Antibody changes against an ACT domain-containing protein

The target is an ACT domain-containing protein from Salinisphaera.

Target sequence: MPMNDSPLHTINCRMQPEPAALERVLQVVRKRGFAIERFGAEHEAGQLRIRLSCSGRRCPHMLRAQLNKLCGMESVCLTPSVATASNERLPGALQVQPAV

Starting antibody Fv (heavy chain H:, light chain L:, each numbered sequentially; target residues take no prefix): VH: EVQLVESGGGLVQPGGSLRLSCVASGLDVANLAMSWVRQAPGKGLEWVSAIVGVFNITYYSDSVKGRFTISRDSSMNTLYLQMDSLRVEDTAVYFCARYGQIEYSSGKFSFGYLDYWGQGTLVTVSS VL: QSVVTQPPSVSAAPGQKVTISCSGGSFDSEDDYISWYQQLPGTAPKLLIYDNSKRPSGIPDRFSGSKSGTSATLDITGLQTGDEADYYCGTYDISLSAWVFGGGTKLTVL

Backbone model:
């Protein structure tokens, strides 16, 4: 299978747990033309901590800027992509269809 | 202050139906994932169901599949459990609880831990 | 119906240490994470330990957790009469595609 030439990006967000906060983060990522490969989210100290890996050829700094505009967003960090090394949680544990 | 308050329990005959509610304050039932967990008198904890906010995906234990339906109403900040075709073995205290963490990879979700719990509502199924 | 095994009861004197085990097929990967719950008599469960060994705010450090292979343990040191409760482990079970709890352990402080 040909390798996807799109770079992989790792984004870490901390934000207030606004209504539908995670969905809005994921929507921004997809609307800016990035494919979401994996993500994790955790309630921590009254905030949401979100880690996601996405792929795309567009400039990821524009994505970071757009994420910073979300209501309740407190920080957005973009790190160089290292796909396997950026996973902190249960990688690929479930065997269920995502759509219902 | 975070609170989860269950209601809707009571006495019902086998084959009957009940709808449980869990009203949240200080947290949002739509963020990440929520769960129902039950405990029969004198027994241990049994996971019943979960709902994930992203994609609105639902999960059920085998003991309740096809009979119970988890749902939520974000405008009311309320989690529901519709229980149909009730059996005597469904007699339990039902807790709602929040998952503190979810993961998504390769089209699949997994769950971390239950960090907030309600005080429970008793369902008794008896003839 | 739990595929996760805990001893049904443990006991020890005040000030002593007790270890509660949790094992089963649900821990078939080093990437599986375990959480522990305390249920005092007549109350709802409460999170004690998450991600195998992390304590939420407000949980004293005499509660500690660890995981090795297919087994996890909850250690309670400096045992107090107020620790008398039921203790459960919980995890996501890949083979069942479901969340599972251990069968529970009743701790008695003598």
């Amino acid at each position: 299978m040909p390798m996807n030439d799109s770079p992989l990006h790792t984004i870490n967000c901390r934000m207030q747990p606004e209504p539908a906060a995670l969905e809005r983060v994921l929507q921004v990522v997809r609307k800016r033309g990035f494919a979401i490969e994996r993500f994790g989210a955790e309630h921590e100290a009254g905030q949401l901590r979100i880690r996601l890996s996405c792929s795309g050829r567009r400039c990821p700094h524009m994505l970071r800027a757009q994420l910073n505009k979300l209501c309740g967003m407190e920080s957005v960090c973009l790190t160089p992509s290292v796909a396997t090394a950026s996973n902190e949680r249960l990688p690929g544990a479930l065997q269920v269809q995502p759509a219902v | 202050e975070v609170q989860l308050v269950e209601s809707g329990g009571g006495l019902v005959q086998p084959g009957g139906s009940l709808r449980l509610s869990c009203v949240a304050s200080g947290l949002d039932v739509a963020n990440l994932a929520m769960s129902w967990v039950r405990q029969a008198p004198g027994k241990g904890l049994e996971w019943v169901s979960a709902i994930v906010g992203v994609f609105n995906i639902t999960y059920y234990s085998d003991s309740v599949k096809g009979r119970f339906t988890i749902s939520r109403d974000s405008s009311m900040n309320t989690l529901y459990l519709q229980m149909d075709s009730l059996r005597v073995e469904d007699t339990a205290v039902y807790f709602c609880a929040r998952y503190g963490q979810i993961e998504y990879s390769s089209g699949k979700f997994s769950f971390g831990y239950l960090d907030y719990w309600g005080q429970g509502t008793l369902v008794t199924v008896s003839s | 119906q739990s595929v996760v095994t805990q001893p049904p009861s443990v006991s020890a004197a005040p000030g002593q240490k007790v270890t509660i085990s949790c094992s089963g097929g649900s821990f078939d990967s080093e990437d599986d994470y375990i959480s522990w719950y305390q249920q005092l008599p007549g109350t709802a469960p409460k999170l004690l330990i998450y991600d195998n060994s992390k304590r939420p705010s407000g949980i004293p450090d005499r509660f500690s957790g660890s995981k090795s292979g297919t087994s996890a343990t909850l250690d309670i040191t400096g045992l107090q009469t107020g620790d008398e409760a039921d203790y459960y482990c919980g995890t996501y079970d890949i083979s069942l595609s479901a969340w599972v709890f251990g069968g529970g352990t009743k701790l008695t402080v003598l």

All structures and binding effects described here are computed, and none has been measured.

Round 1. Q: H:N31, in CDR-H1, hydrogen-bonds to the target backbone at P17, E18 and A21, where a loop meets a helix. Which way does predicted binding move with H:N31R? A: Sharply downward, so the starting design stays. The variant has no reliable pose from which to read contacts. Asparagine's short amide can both donate and accept hydrogen bonds, and arginine is probably too long to reproduce that fit.

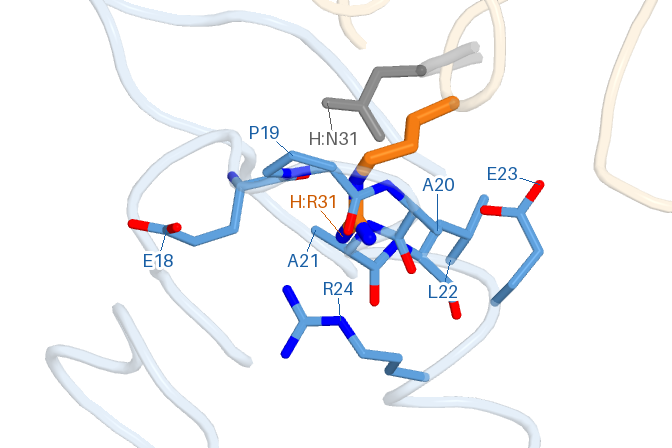
H:N31R laid onto the earlier pose near target E18 to R24, with the old side chain gray, the new one orange and the target blue. Each close-up shows one of several predicted models, with close polar atoms joined by dashes; the description keeps to bonds found in a majority of the models.

Round 2. Q: H:N31D alters the same backbone-binding residue, while H:F111N replaces a CDR-H3 residue with no steady target contact. What is the verdict on the pair? A: Very unfavourable, with much weaker predicted binding and no dependable pose. Both are dropped. Aspartate matches asparagine in size but cannot donate a side-chain hydrogen bond to a backbone carbonyl. That may explain the loss, although H:F111N could also unsettle its own loop.

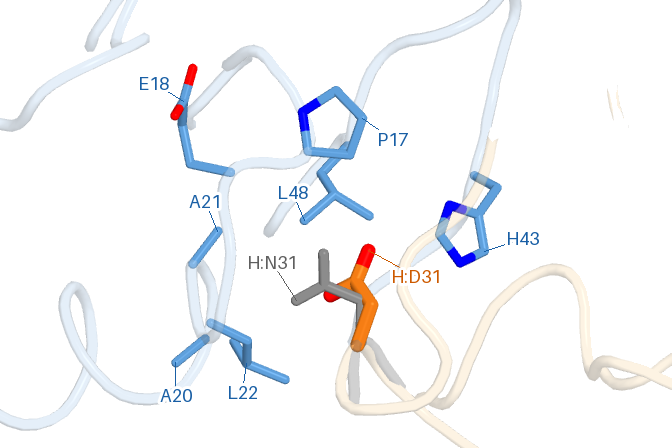
H:N31D laid onto the earlier pose, near target P17, E18, A21 and L22.

Round 3. Q: In CDR-H3, H:I102 makes a backbone-to-backbone hydrogen bond with target A41, while H:G107 has no steady contact. Would H:I102V with H:G107L improve on the best design so far? A: No, a large setback is predicted, and the complex cannot be placed with confidence. Valine keeps the backbone groups, so the contacts alone do not explain this. The loop may need glycine's flexibility or isoleucine's bulk to hold its shape.

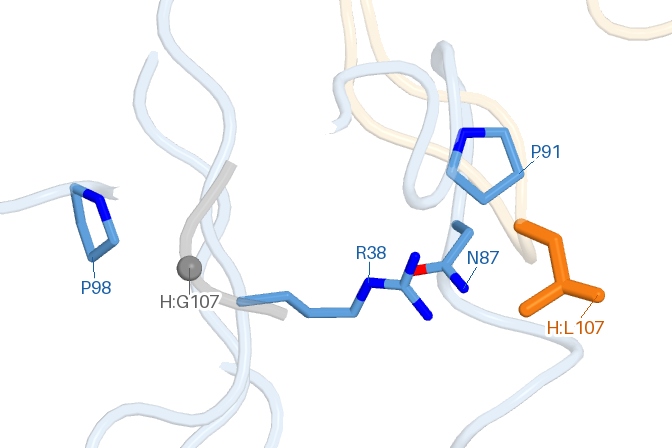
H:G107L laid onto the earlier pose, near target R38, N87, P91 and P98.

Round 4. Q: H:Y59, in CDR-H2, makes no lasting contact with the target. In which direction does H:Y59W move predicted binding? A: In neither, and it is not kept. Tryptophan also stays out of contact. The pose shifts, letting H:D28 rest against P19 and H:N31 bond to the A20 backbone, without a net gain. This position seems peripheral enough to take either ring.

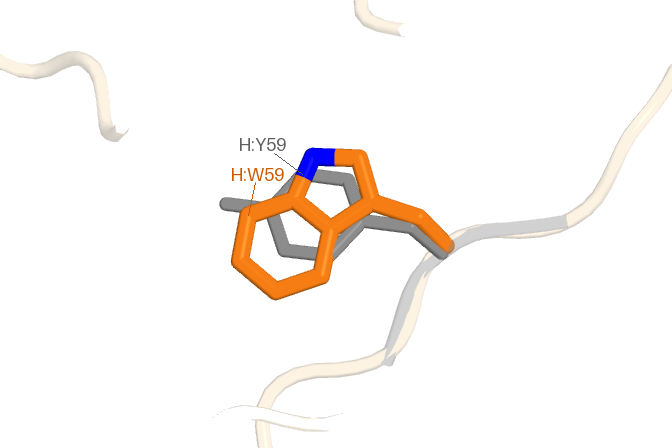
H:Y59W with the old binder laid onto the new pose, and no target residue close enough to draw.

Round 5. Q: H:Y113, in CDR-H3, hydrogen-bonds to target E42, while L:Y33, in CDR-L1, has no steady contact. What is the verdict on H:Y113F with L:Y33F? A: Strongly unfavourable: predicted binding is far weaker, and no trustworthy pose emerges. Each change removes a hydroxyl. Losing the one that bonds to E42 is the likelier cause, but the two were not tested separately.

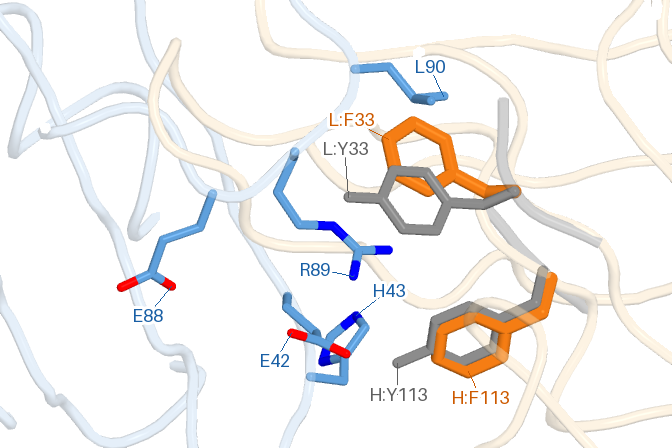
L:Y33F and H:Y113F laid onto the earlier pose, near target E42, H43, R89 and L90.

Round 6. Q: H:F109, in CDR-H3, lies against target F39. Would swapping in H:F109W improve the design? A: No, predicted binding is plainly weaker, and phenylalanine stays. Tryptophan still meets F39, but the pose shifts. The larger ring probably fits this aromatic contact less well.

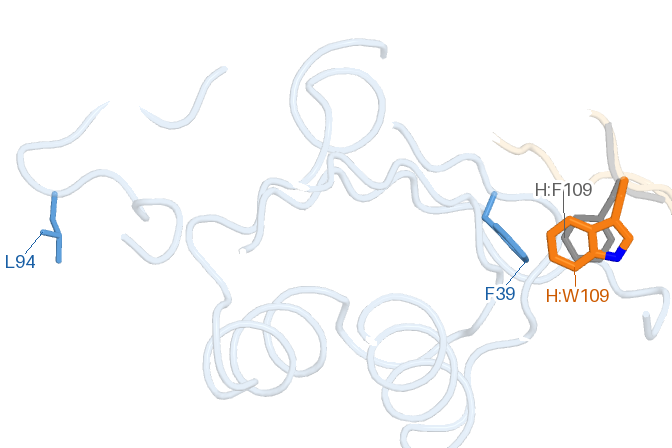
H:F109W beside target F39 and L94.

Round 7. Q: H:D28, in CDR-H1, only grazes the target loop at E18, P19 and A20. Which way does predicted binding go with H:D28E? A: It stays about level, so the change is left behind. In a shifted pose, glutamate brushes P17 and P19. A longer side chain with the same charge apparently finds nothing more to hold.

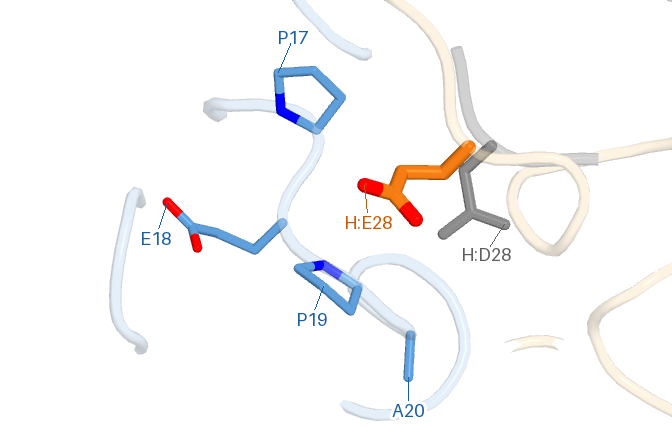
H:D28E beside target P17 to A20.

Round 8. Q: L:E30 and L:D32 are acidic CDR-L1 residues, neither in steady contact with the target. What is the verdict on L:E30P with L:D32V? A: Favourable: predicted binding improves, and both are carried forward in the new best design so far. The pose shifts, but neither new residue gains a steady contact, so the interface offers no direct explanation. Proline might stiffen the loop, or shedding negative charge might ease the approach to a strand bearing E42. Neither change can be credited alone.

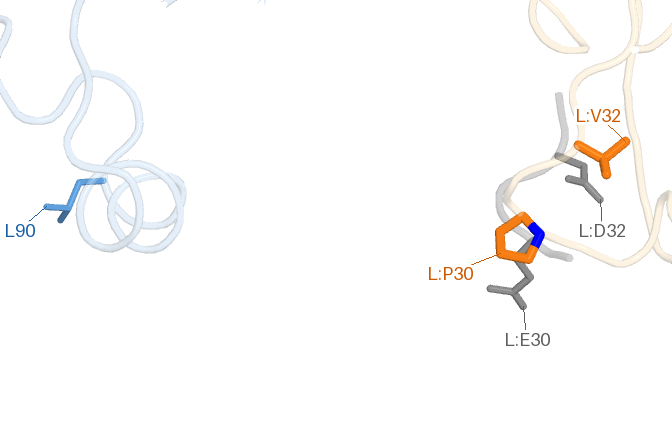
L:E30P and L:D32V near target L90.

Round 9. Q: H:N31 still bonds to the backbone of P17, E18 and A21, and H:D115, in CDR-H3, lightly touches target H43. Would H:N31R with H:D115L improve on the best design so far? A: No, the prediction is a severe setback with no reliable pose, and both are discarded. H:N31R did similar harm alone in round 1, so the lost amide is probably explanation enough. Little can be learned here about H:D115L.

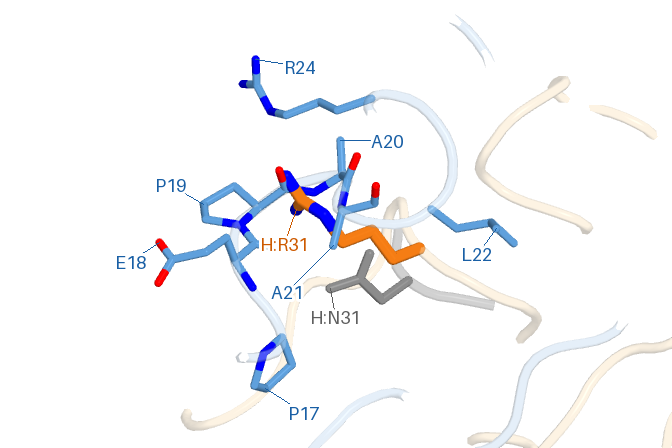
H:N31R laid onto the earlier pose, near target P17 to L22 and R24.

Round 10. Q: H:E103, in CDR-H3, forms a salt bridge with target R51. In which direction does H:E103P take predicted binding? A: Steeply downward, leaving the pose uncertain, and glutamate stays. Proline removes the charge and restricts the backbone between H:I102 and H:Y104, which both pair with the target strand. Either effect could be responsible.

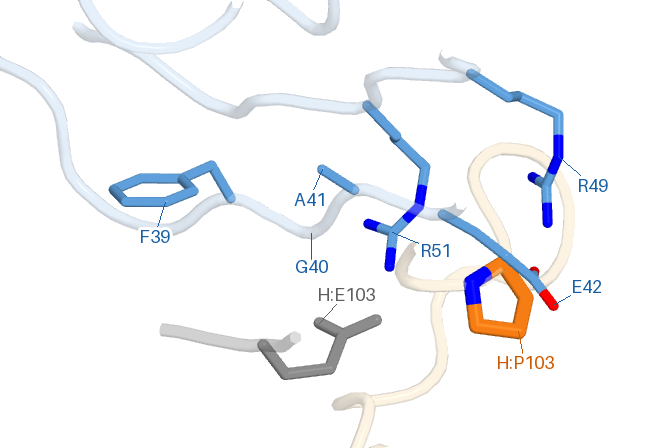
H:E103P laid onto the earlier pose, near target F39 to E42, R49 and R51.

Round 11. Q: In the current pose, H:D28 rests on P19 and bonds to the A20 backbone. H:L32, also in CDR-H1, nestles against A41, E42, H43 and L48. What is the verdict on H:D28M with H:L32Y? A: Heavily unfavourable, with far weaker predicted binding and no credible pose. Neither is kept. Position 28 tolerated a change in round 7, so suspicion falls on tyrosine crowding a space that suits leucine, though this is not isolated.

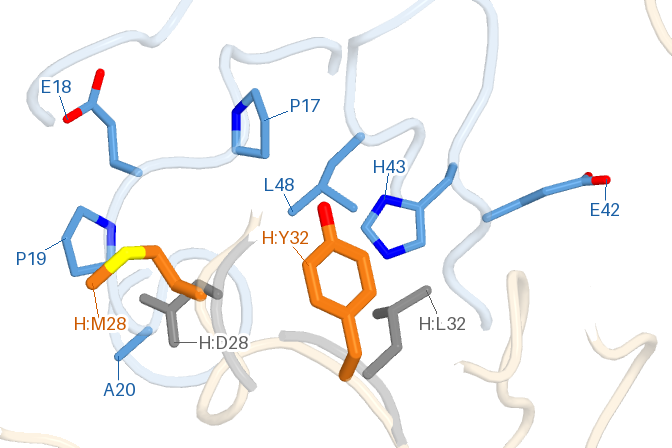
H:L32Y and H:D28M laid onto the earlier pose, near target P19, A20, E42, H43 and L48.

Round 12. Q: H:Q101, in CDR-H3, lies against target E42. Would H:Q101R improve on the best design so far? A: Yes, an improvement is predicted, and it is carried forward alongside the light-chain changes. The pose shifts, and arginine keeps the packing while adding a salt bridge to E42. A long, positive side chain seems to suit this glutamate better than a neutral amide does.

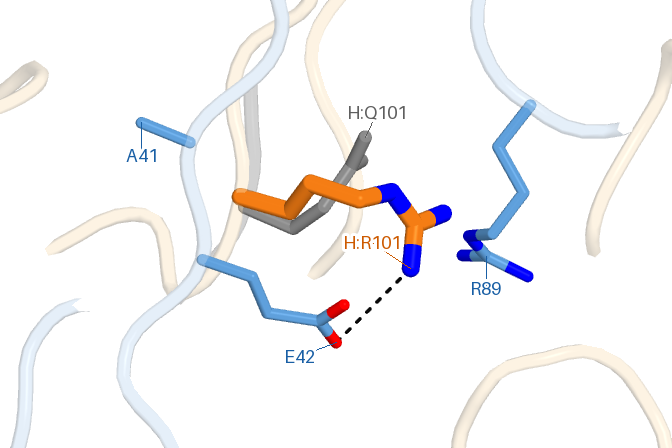
H:Q101R near target A41, E42 and R89, with the old binder laid onto the new pose.

Round 13. Q: H:R101 and H:Y113 both press against E42, the first adding a salt bridge and the second a hydrogen bond. Which way does predicted binding move with H:R101Y and H:Y113V? A: Far downward, so both are rejected. The new tyrosine lies against E42 without a salt bridge, and valine makes no steady contact. In the shifted pose, H:E103 gains a salt bridge with R38, and the like-charged L:D51 is no longer close to E42. Those benefits apparently cannot make up for stripping E42 of its polar partners.

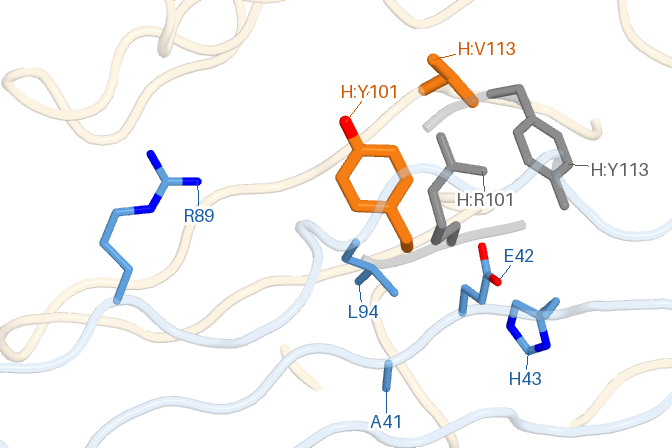
H:R101Y and H:Y113V near target A41, E42 and H43.

Round 14. Q: H:Y104, in CDR-H3, pairs its backbone with that of target F39 and also packs against that residue. What is the verdict on H:Y104R? A: Very unfavourable: predicted binding falls greatly, no pose is convincing, and tyrosine stays. Arginine could in principle keep the backbone bond, so the likely problem is trading an aromatic ring for a positive charge near F39, R49 and R51.

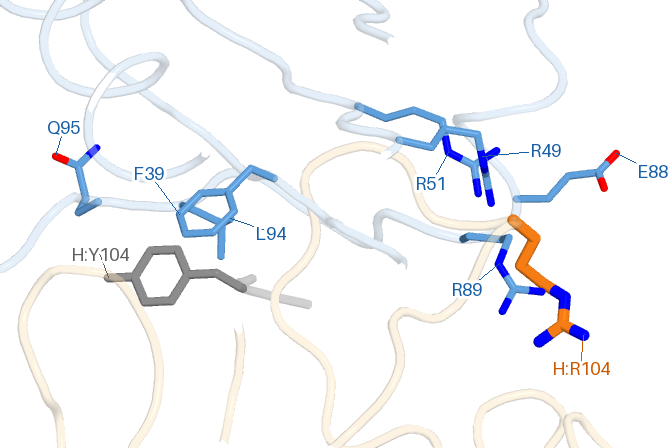
H:Y104R laid onto the earlier pose, near target F39, R49 and R51.

Round 15. Q: H:D28 now only skims E18, P19 and A20. Would H:D28L improve on the best design so far? A: No, it is predicted to be a lateral move and is not adopted. Leucine settles against P19 as the pose shifts. Since aspartate, glutamate and leucine fare alike, this position probably contributes little.

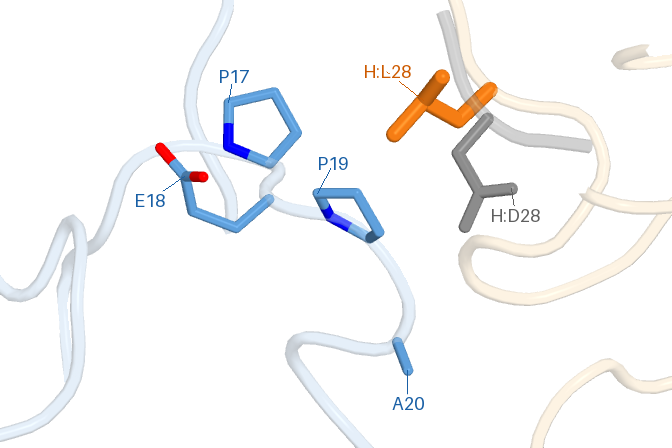
H:D28L beside target P17 to A20.

The best design overall is the one from round 12, carrying L:E30P, L:D32V and H:Q101R. It is predicted to bind far better than the start, with a confidently modelled interface.

Final sequence: VH: EVQLVESGGGLVQPGGSLRLSCVASGLDVANLAMSWVRQAPGKGLEWVSAIVGVFNITYYSDSVKGRFTISRDSSMNTLYLQMDSLRVEDTAVYFCARYGRIEYSSGKFSFGYLDYWGQGTLVTVSS VL: QSVVTQPPSVSAAPGQKVTISCSGGSFDSPDVYISWYQQLPGTAPKLLIYDNSKRPSGIPDRFSGSKSGTSATLDITGLQTGDEADYYCGTYDISLSAWVFGGGTKLTVL

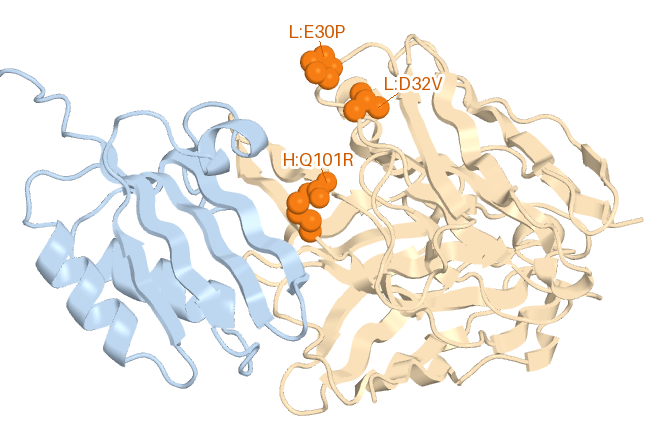
The whole final complex, with the target pale blue, the binder pale orange and side chains that differ from the start as orange spheres.

The predictions favor a binder that runs CDR-H3 along the target's F39 to H43 strand, with backbone bonds from H:G100, H:I102 and H:Y104. At E42, they favor a positive charge from H:R101 and a hydroxyl from H:Y113. F39 is best met by aromatic rings, namely H:Y104, H:F109 and H:F55. H:N31 supplies a short amide for the backbone at P17, E18 and A21, and H:L32 a compact hydrophobic group beside L48. H:V54 against helix residues L22 and L26, and H:R98 against H43, complete the interface but were never varied.

The predictions also favor proline and valine together over the two CDR-L1 acids, and leave some freedom at H:28 and H:59. They argue against arginine at H:31 or H:104, proline at H:103, tryptophan at H:109 and removing the polar partners of E42. With less certainty, because they came in pairs, they also discourage aspartate at H:31, a bulky ring at H:32 and combining H:I102V with H:G107L.